# Mutational analysis of an antibody Fv against an Elusimicrobiota protein

The target was the S-adenosyl-L-methionine hydroxide adenosyltransferase C-terminal domain-containing protein of an Elusimicrobiota bacterium.

Target sequence: MTLQNFSYEIKKLGNKKIVVGKYLFSDSFGNIITSLPEEVLNKNKIERYYLTICYKNKPMFKAKIKKCYADVKEKEFLAYVNSIGYIEVAINKANAYEFLKNKIDLTSSEFWLVYE

Starting Fv sequence: VH: DVQLQESGPSLVKPSQTLSLTCSVTGDSVSSGYWSWIRKFPGNRLEYMGYVFNERYIYYNPSLKSRISITRDTSKNQYYLDLNSVTTEDTATYYCANTRRNYWGQGTLVTVSA VL: DIVLTQSPATLSVTPGNSVSLSCRASQSIKFLVHWYQQKSHESPRLLIKAASTRMSGIPSRFSGSGSGTDFTLSINSVETEDFGMYFCQQVFKTPYTFGGGTKLEIK

Predicted starting complex, target first:
Amino acid sequence: MTLQNFSYEIKKLGNKKIVVGKYLFSDSFGNIITSLPEEVLNKNKIERYYLTICYKNKPMFKAKIKKCYADVKEKEFLAYVNSIGYIEVAINKANAYEFLKNKIDLTSSEFWLVYE
Amino acid sequence: DVQLQESGPSLVKPSQTLSLTCSVTGDSVSSGYWSWIRKFPGNRLEYMGYVFNERYIYYNPSLKSRISITRDTSKNQYYLDLNSVTTEDTATYYCANTRRNYWGQGTLVTVSA
Amino acid sequence: DIVLTQSPATLSVTPGNSVSLSCRASQSIKFLVHWYQQKSHESPRLLIKAASTRMSGIPSRFSGSGSGTDFTLSINSVETEDFGMYFCQQVFKTPYTFGGGTKLEIK
Repeated sequence: MTLQNFSYEIKKLGNKKIVVGKYLFSDSFGNIITSLPEEVLNKNKIERYYLTICYKNKPMFKAKIKKCYADVKEKEFLAYVNSIGYIEVAINKANAYEFLKNKIDLTSSEFWLVYE
Repeated sequence: DVQLQESGPSLVKPSQTLSLTCSVTGDSVSSGYWSWIRKFPGNRLEYMGYVFNERYIYYNPSLKSRISITRDTSKNQYYLDLNSVTTEDTATYYCANTRRNYWGQGTLVTVSA
Repeated sequence: DIVLTQSPATLSVTPGNSVSLSCRASQSIKFLVHWYQQKSHESPRLLIKAASTRMSGIPSRFSGSGSGTDFTLSINSVETEDFGMYFCQQVFKTPYTFGGGTKLEIK
């Protein structure tokens, strides 16, 4: 199983297990496509998850998972399953890639999917 | 069960607008990515674009000036409009939600004078 | 645009034998390739997503492998219902292009 999970892995965070993904690419809108596929979510409890963007083993930013694109406050992070079935991170009314590239190295960052 | 059904003309004259409707039952077009894909003679496939909502729509750049994909959530339908067609737009057009593996039967549209 | 080259164009096989279908990308697409089957007069259906993940309801005789630029769809012990067209699609970079297809036919 772990070889087939080269795009994500399961780790322990304290007493919890989390799913850890990586940066794949940014789209033309600056949204961040992660390596976390929709299959790692319990589709009936999507709202119970959140995504933490971690850099150098430190949590930097947090986004709630939404069922579909929904309004959050301007400049807030959100995450959702995109058109190709991967968890995608955006900032409402802003470019997530442009915001993040000056604060963290996306290619060495991790995306931690946490179930509450 | 989810069903997708294309409807619209099978013959369109050059320079006109090709308009197709996809009627969806068993799932809501207000949620998810709803695509148009076409297959040309000779088995070449082209991903035309999708609609997620009115602010989040994707169009293939090769079609960008001619294509519009819209939805009507009250009718549970979504639409393709392709302007200024030529004979090169002759193809079988599919509506689809590829991530969920939902496909219409496809409809052949011939562009001919 | 990213070009996907599928080979062979046609593959003749006797039912019961195994085959491999090739898809090569003009640049790295990591693992972001989908495989579709389309039988005559039917709509396409997605078999394998993201190089190796089999879709629900797809028989275990279908498997996918590869990363970077070279990808393979394998069918172990081909059955008569498997004949038809097979397409790869990259979903790494817009526009999401398809390969030209491989026709799998009875020998």

Numbering is sequential along each chain rather than by an antibody scheme. Numbered binder residues are labelled VH or VL, and unlabelled ones belong to the target.

The starting site had three parts. VL side chains covered a hydrophobic patch formed by Phe6, Leu24, Phe25, Ile84 and Tyr86. VH aromatics lay against Asn82 and the loop residues Cys68, Tyr69 and Ser83. Finally, the helical residue Glu38 formed salt bridges with VH Arg99, VH Arg100 and VL Lys49, the last of which also reached Glu39. All structures and binding effects were computed and would need confirming by experiment.

## 1. VL K30I

As long as VL K30I was included, the Fv was predicted to outbind the starting design. VL Lys30, in CDR-L1, had rested against Leu24, whereas isoleucine only grazed Leu24 and Phe25. Added packing therefore did not explain the gain, although removing a charge beside a hydrophobic patch may have helped. This mutant became the parent sequence, the base for further mutation.

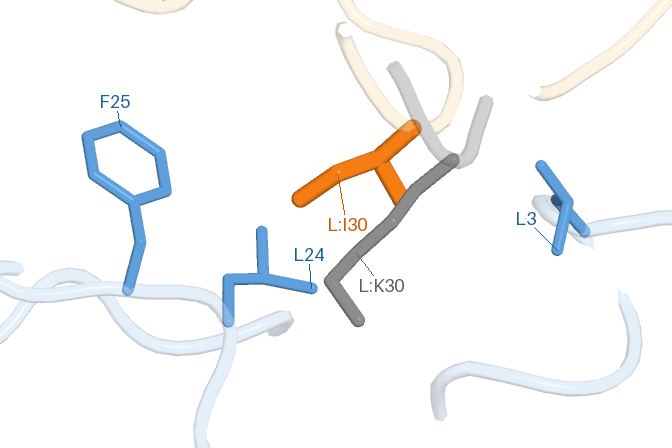
VL K30I, with the old side chain in gray, the new one in orange and target residues Leu3, Leu24 and Phe25 in blue. The close-ups each come from a single predicted structure, whose polar contacts are dashed; some don't hold up in repeat predictions, and the text doesn't count them.

## 2. VH R99I + VL F31L

Following VH R99I + VL F31L, the Fv was predicted to bind far more weakly than the parent sequence. VH Arg99, in CDR-H3, had paired with Glu38, hydrogen-bonded to the Asn82 backbone and lain along Ser83, Ile84 and Gly85. VL Phe31, in CDR-L1, had contacted Leu3 and Leu24. The mutant could not be placed reliably on the target. Isoleucine cannot make arginine's polar bonds and leucine lacks a flat ring, so either loss could have contributed. Both mutations were discarded.

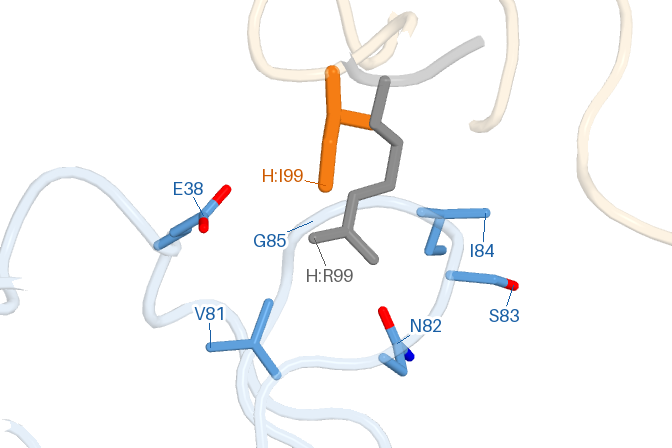
VH R99I with target residues Glu38 and Val81 to Gly85.

## 3. VL F31V

When binding was modelled for VL F31V, the result was a loss relative to the parent sequence. The ring that had met Leu3 and Leu24 gave way to a short, branched side chain, and the binding arrangement was again uncertain. Hydrophobicity alone seemed insufficient here, perhaps because valine lacked the reach to cover the patch. Phenylalanine was retained.

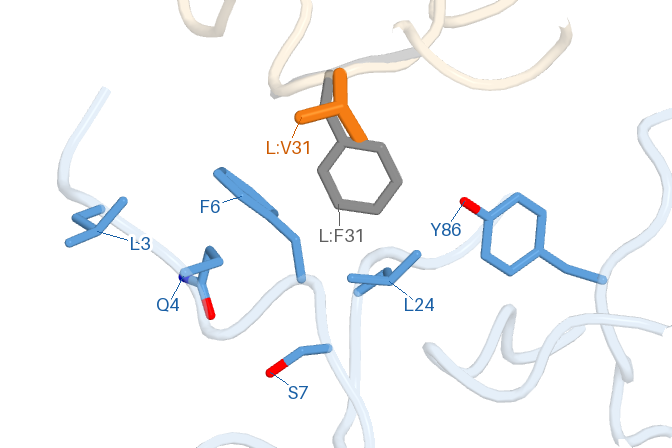
VL F31V with target residues including Leu3, Phe6, Leu24 and Tyr86.

## 4. VL F92M

Carrying VL F92M, the Fv was expected to bind about as well as the parent sequence. VL Phe92, in CDR-L3, had leaned on Phe25, and methionine preserved that contact. A flexible nonpolar side chain could apparently stand in for the ring, but it offered no advantage and was not adopted.

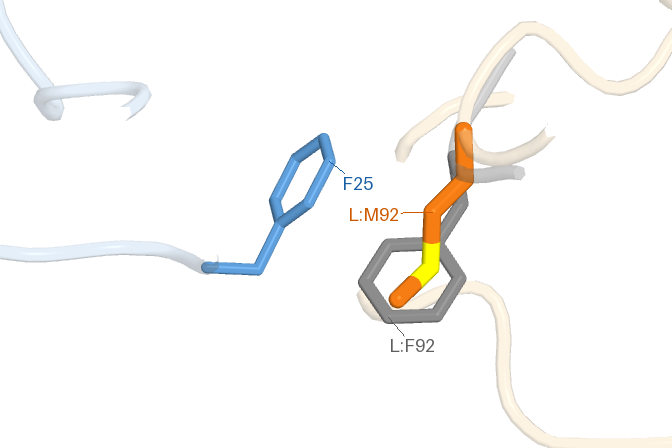
VL F92M with target residue Phe25.

## 5. VH Y56Q + VL Y96R

According to the prediction, VH Y56Q + VL Y96R made the Fv better at holding the target. In CDR-H2, VH Tyr56 had packed against Tyr69 and Tyr80 and hydrogen-bonded to Glu88. Glutamine stayed against Tyr69 and bonded to its backbone. In CDR-L3, VL Tyr96 had contacted Ile84, whereas arginine formed a hydrogen bond to Ser83. Elsewhere, VH Arg99 lost its bond to the Asn82 backbone.

The new polar contacts may have outweighed these losses, although neither mutation could be credited alone. Both entered the parent sequence.

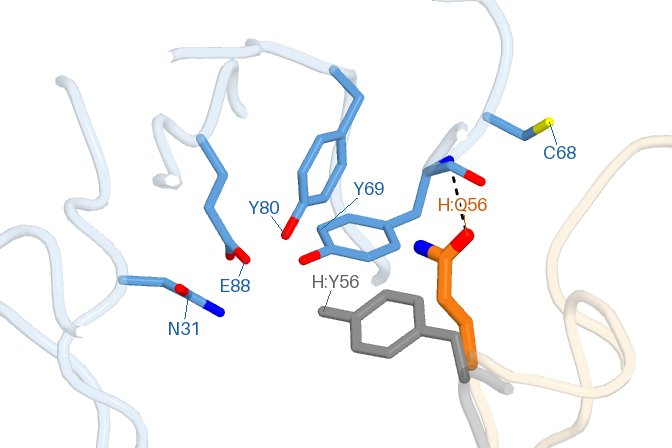
VH Y56Q with target residues Asn31, Cys68, Tyr69, Tyr80 and Glu88.

## 6. VL R96S

With VL R96S included, the Fv was predicted to underperform the parent sequence by a wide margin. The hydrogen bond to Ser83 disappeared, and serine, probably too short to span the gap, made no lasting target contact. VH Arg99 regained its Asn82 backbone bond and traded packing against Ser83 for Glu38, without compensating. VL Arg96 was kept, though this comparison showed its value over serine rather than over the original tyrosine.

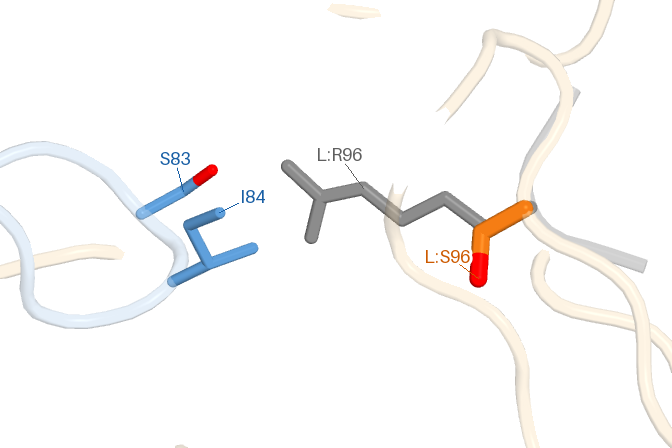
VL R96S with target residues Ser83 and Ile84.

## 7. VH Y58L

Following VH Y58L, the Fv was predicted to bind more strongly. Neither tyrosine nor leucine at this CDR-H2 position touched the target consistently, although VH Arg99 shifted its packing from Ser83 to Glu38. That shift had also accompanied the unfavorable VL R96S, so the contacts left the gain unexplained. The mutation was carried forward.

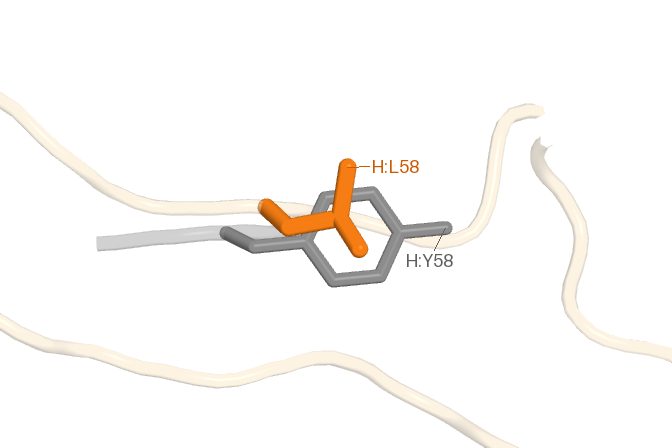
VH Y58L, with no target residue near enough to be drawn.

## 8. VH R100P + VL L32F

Computed binding for VH R100P + VL L32F showed a loss relative to the parent sequence. Proline removed the salt bridge between CDR-H3 residue VH Arg100 and Glu38 and made no stable contact of its own. Neighboring VH Arg99 also stopped packing against Glu38. In CDR-L1, VL Leu32 had contacted only Phe25, while phenylalanine also reached Leu24, Ile84 and Tyr86.

Broader hydrophobic contact thus did not ensure a gain. The lost charge, a loop constrained by proline or crowding by the ring could each have been responsible. Neither mutation was kept.

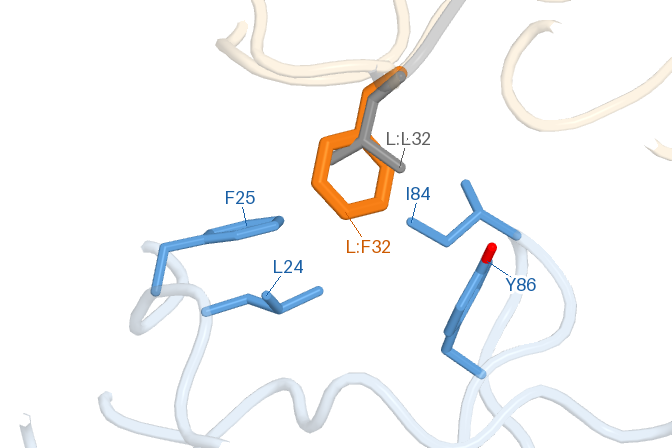
VL L32F with target residues Leu24, Phe25, Ile84 and Tyr86.

## 9. VH Y33F

Carrying VH Y33F, the Fv was predicted to be a far stronger binder than the parent sequence. VH Tyr33, in CDR-H1, had hydrogen-bonded to the Val81 backbone and rested on Asn82 and Ser83. Phenylalanine gave up the bond, kept the packing and added Tyr80.

The Fv also shifted on the target. VH Phe52 left Cys68 for Tyr69 and Tyr80, and VH Ser31 bonded to the Lys67 backbone, while VH Gln56 and VH Arg99 lost packing against Tyr69 and Ile84, respectively. Removing the hydroxyl plausibly let the aromatic rings of the two partners settle together. This mutant became the parent sequence.

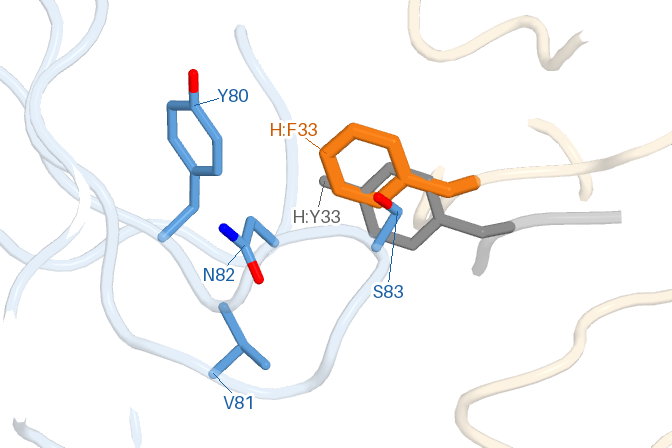
VH Y33F with target residues Tyr80, Val81, Asn82 and Ser83.

## 10. VH F52A

According to the prediction, VH F52A made the Fv worse at holding the target. The CDR-H2 ring had lain against Tyr69 and Tyr80, and alanine maintained neither contact. The Fv moved, bringing VH Arg55 and VH Gln56 onto Tyr69 but separating VH Phe33 from Tyr80, VH Ser31 from Lys67 and VH Arg55 from Lys93. VH Phe52 therefore appeared to support the surrounding contacts, and it was retained.

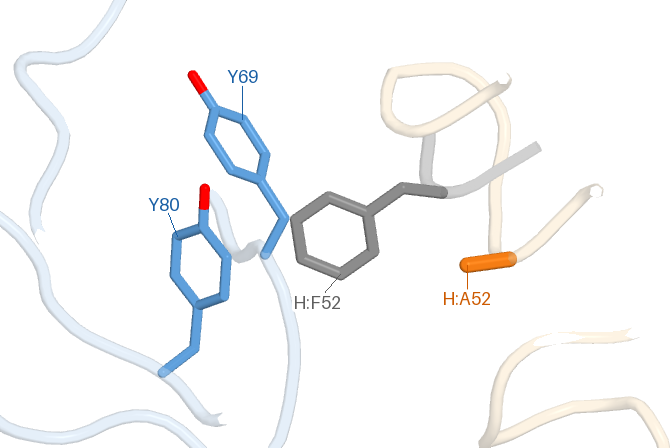
VH F52A with target residues Tyr69 and Tyr80.

## 11. VH F52N + VH L58T

As long as VH F52N + VH L58T was present, the Fv was expected to fall far short of the parent sequence. Asparagine lost the packing against Tyr69 and Tyr80. VH Leu58 had by now come to rest on Phe29, which threonine merely brushed. The VH Ser31 bond to Lys67 and the VH Phe33 contact with Tyr80 were lost again, while VH Arg55 gained a hydrogen bond to Asn92 and VH Arg100 a salt bridge to Glu38.

Small polar residues probably suited these aromatic surfaces poorly, although their separate effects were unresolved. The pair was rejected.

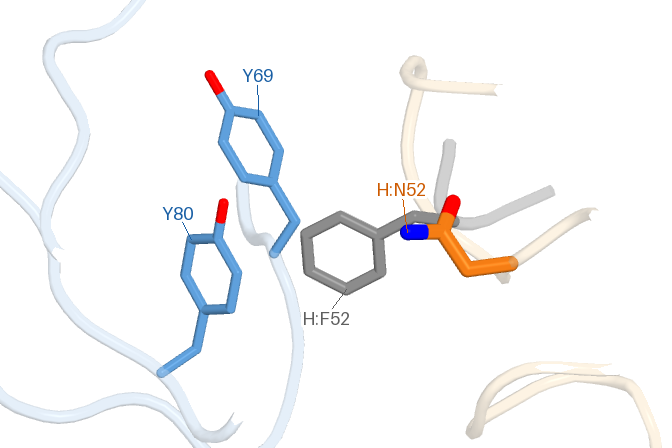
VH F52N with target residues Tyr69 and Tyr80.

## 12. VH S31K

Following VH S31K, predicted binding was about as strong as before. Serine's hydrogen bond from CDR-H1 to the Lys67 backbone was replaced by glancing contacts with Lys67 and Cys68. The bond therefore seemed dispensable, suggesting that lost packing had mattered more in the two preceding mutants. The parent sequence was unchanged.

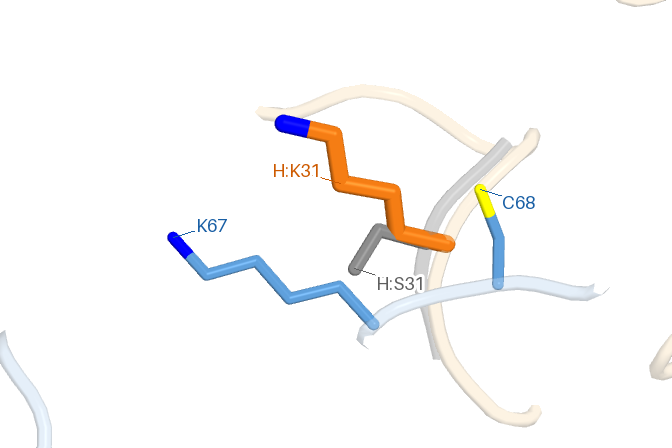
VH S31K with target residues Lys67 and Cys68.

## 13. VH I57V + VH L58P

When binding was modelled for VH I57V + VH L58P, the result was near parity with the parent sequence. Valine, like isoleucine, only skimmed Phe29, and proline preserved leucine's packing against that ring. VH Ser31 exchanged its Lys67 bond for packing, VH Phe52 regained Cys68, and VH Gln56 lost a bond to Tyr80. Phe29 apparently accepted different nonpolar partners. Neither mutation was adopted.

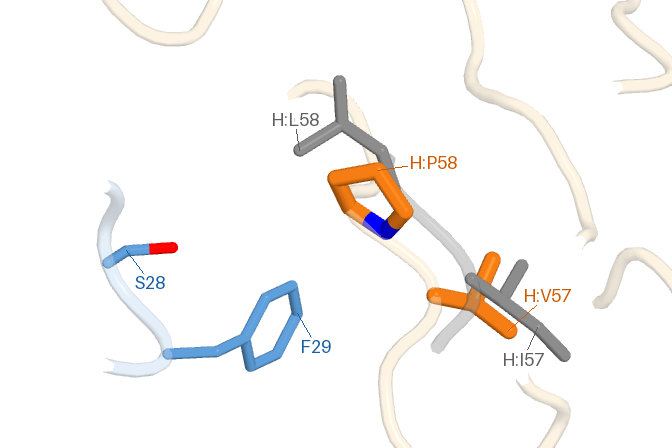
VH I57V + VH L58P with target residues Ser28 and Phe29.

## 14. VH N53S

Carrying VH N53S, the Fv was expected to bind much like the parent sequence. Both small polar residues at this CDR-H2 position lay against Tyr69, which may explain the tolerance. VH Gln56 gained a hydrogen bond to Tyr69 as VH Ser31 lost its bond to Lys67. Asparagine was retained.

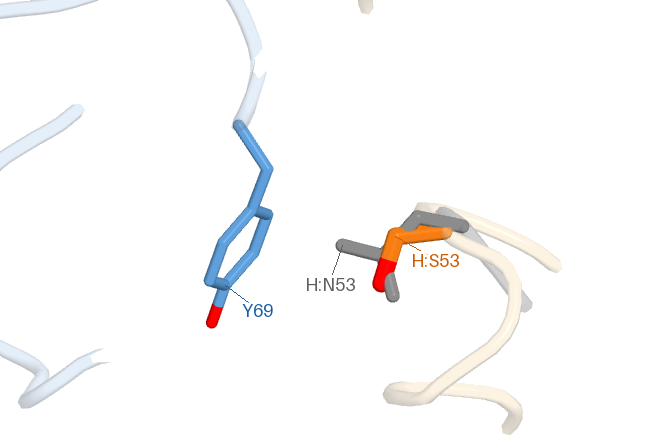
VH N53S with target residue Tyr69.

## 15. VH Q56R

According to the prediction, VH Q56R weakened the Fv's hold on the target. In the parent sequence, VH Gln56 packed against Phe29 and hydrogen-bonded to Asn31, Tyr80 and Glu88. Arginine kept the Phe29 and Tyr80 contacts and formed salt bridges with Asp27 and Glu88, but lost Asn31. The bridges may not have repaid the cost of stripping water from a bulkier, charged group. Glutamine, whose neutral amide both donates and accepts hydrogen bonds, was kept.

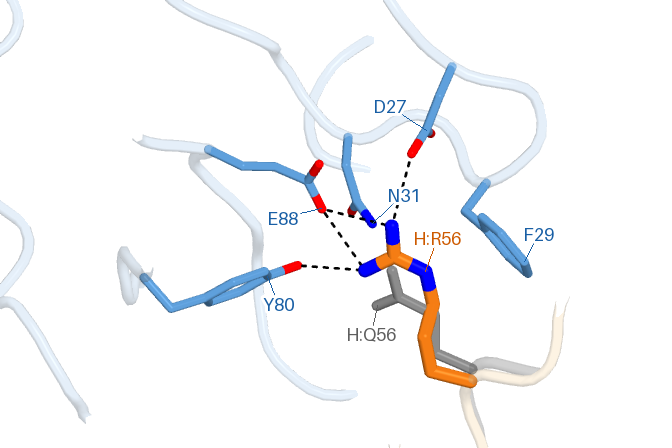
VH Q56R with target residues Asp27, Phe29, Asn31, Tyr80 and Glu88.

## Final design and the preferences of the site

The best design was mutant 9, which combined VH Y33F + Y56Q + Y58L with VL K30I + Y96R. It was predicted to bind far better than the starting Fv, and its interface was modelled with confidence.

Final Fv sequence: VH: DVQLQESGPSLVKPSQTLSLTCSVTGDSVSSGFWSWIRKFPGNRLEYMGYVFNERQILYNPSLKSRISITRDTSKNQYYLDLNSVTTEDTATYYCANTRRNYWGQGTLVTVSA VL: DIVLTQSPATLSVTPGNSVSLSCRASQSIIFLVHWYQQKSHESPRLLIKAASTRMSGIPSRFSGSGSGTDFTLSINSVETEDFGMYFCQQVFKTPRTFGGGTKLEIK

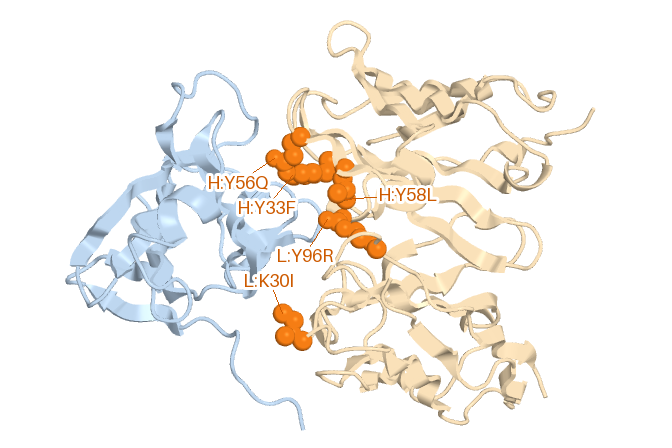
The final complex, with the target in pale blue, the Fv in pale orange and side chains differing from the start as orange spheres.

The predictions favored phenylalanine at VH positions 33 and 52, against Tyr80 and its neighbors, and at VL position 31 on the Phe6, Leu24 and Tyr86 patch. Isoleucine was preferred to lysine at VL position 30, and an aliphatic residue suited VH position 58 beside Phe29. The favored polar contacts came from a long hydrogen-bond donor, VL Arg96, reaching Ser83 and a neutral amide, VH Gln56, among Asn31, Tyr80 and Glu88. VH Arg99 and VL Lys49 supplied positive charge at Glu38, although neither was tested alone.

VH positions 31, 53 and 57 and VL position 92 tolerated the substitutions tried. The predictions argued against shrinking VH Phe52, VL Phe31 or VL Arg96, against trading VH Gln56 for salt bridges and, less certainly, against removing the CDR-H3 arginines.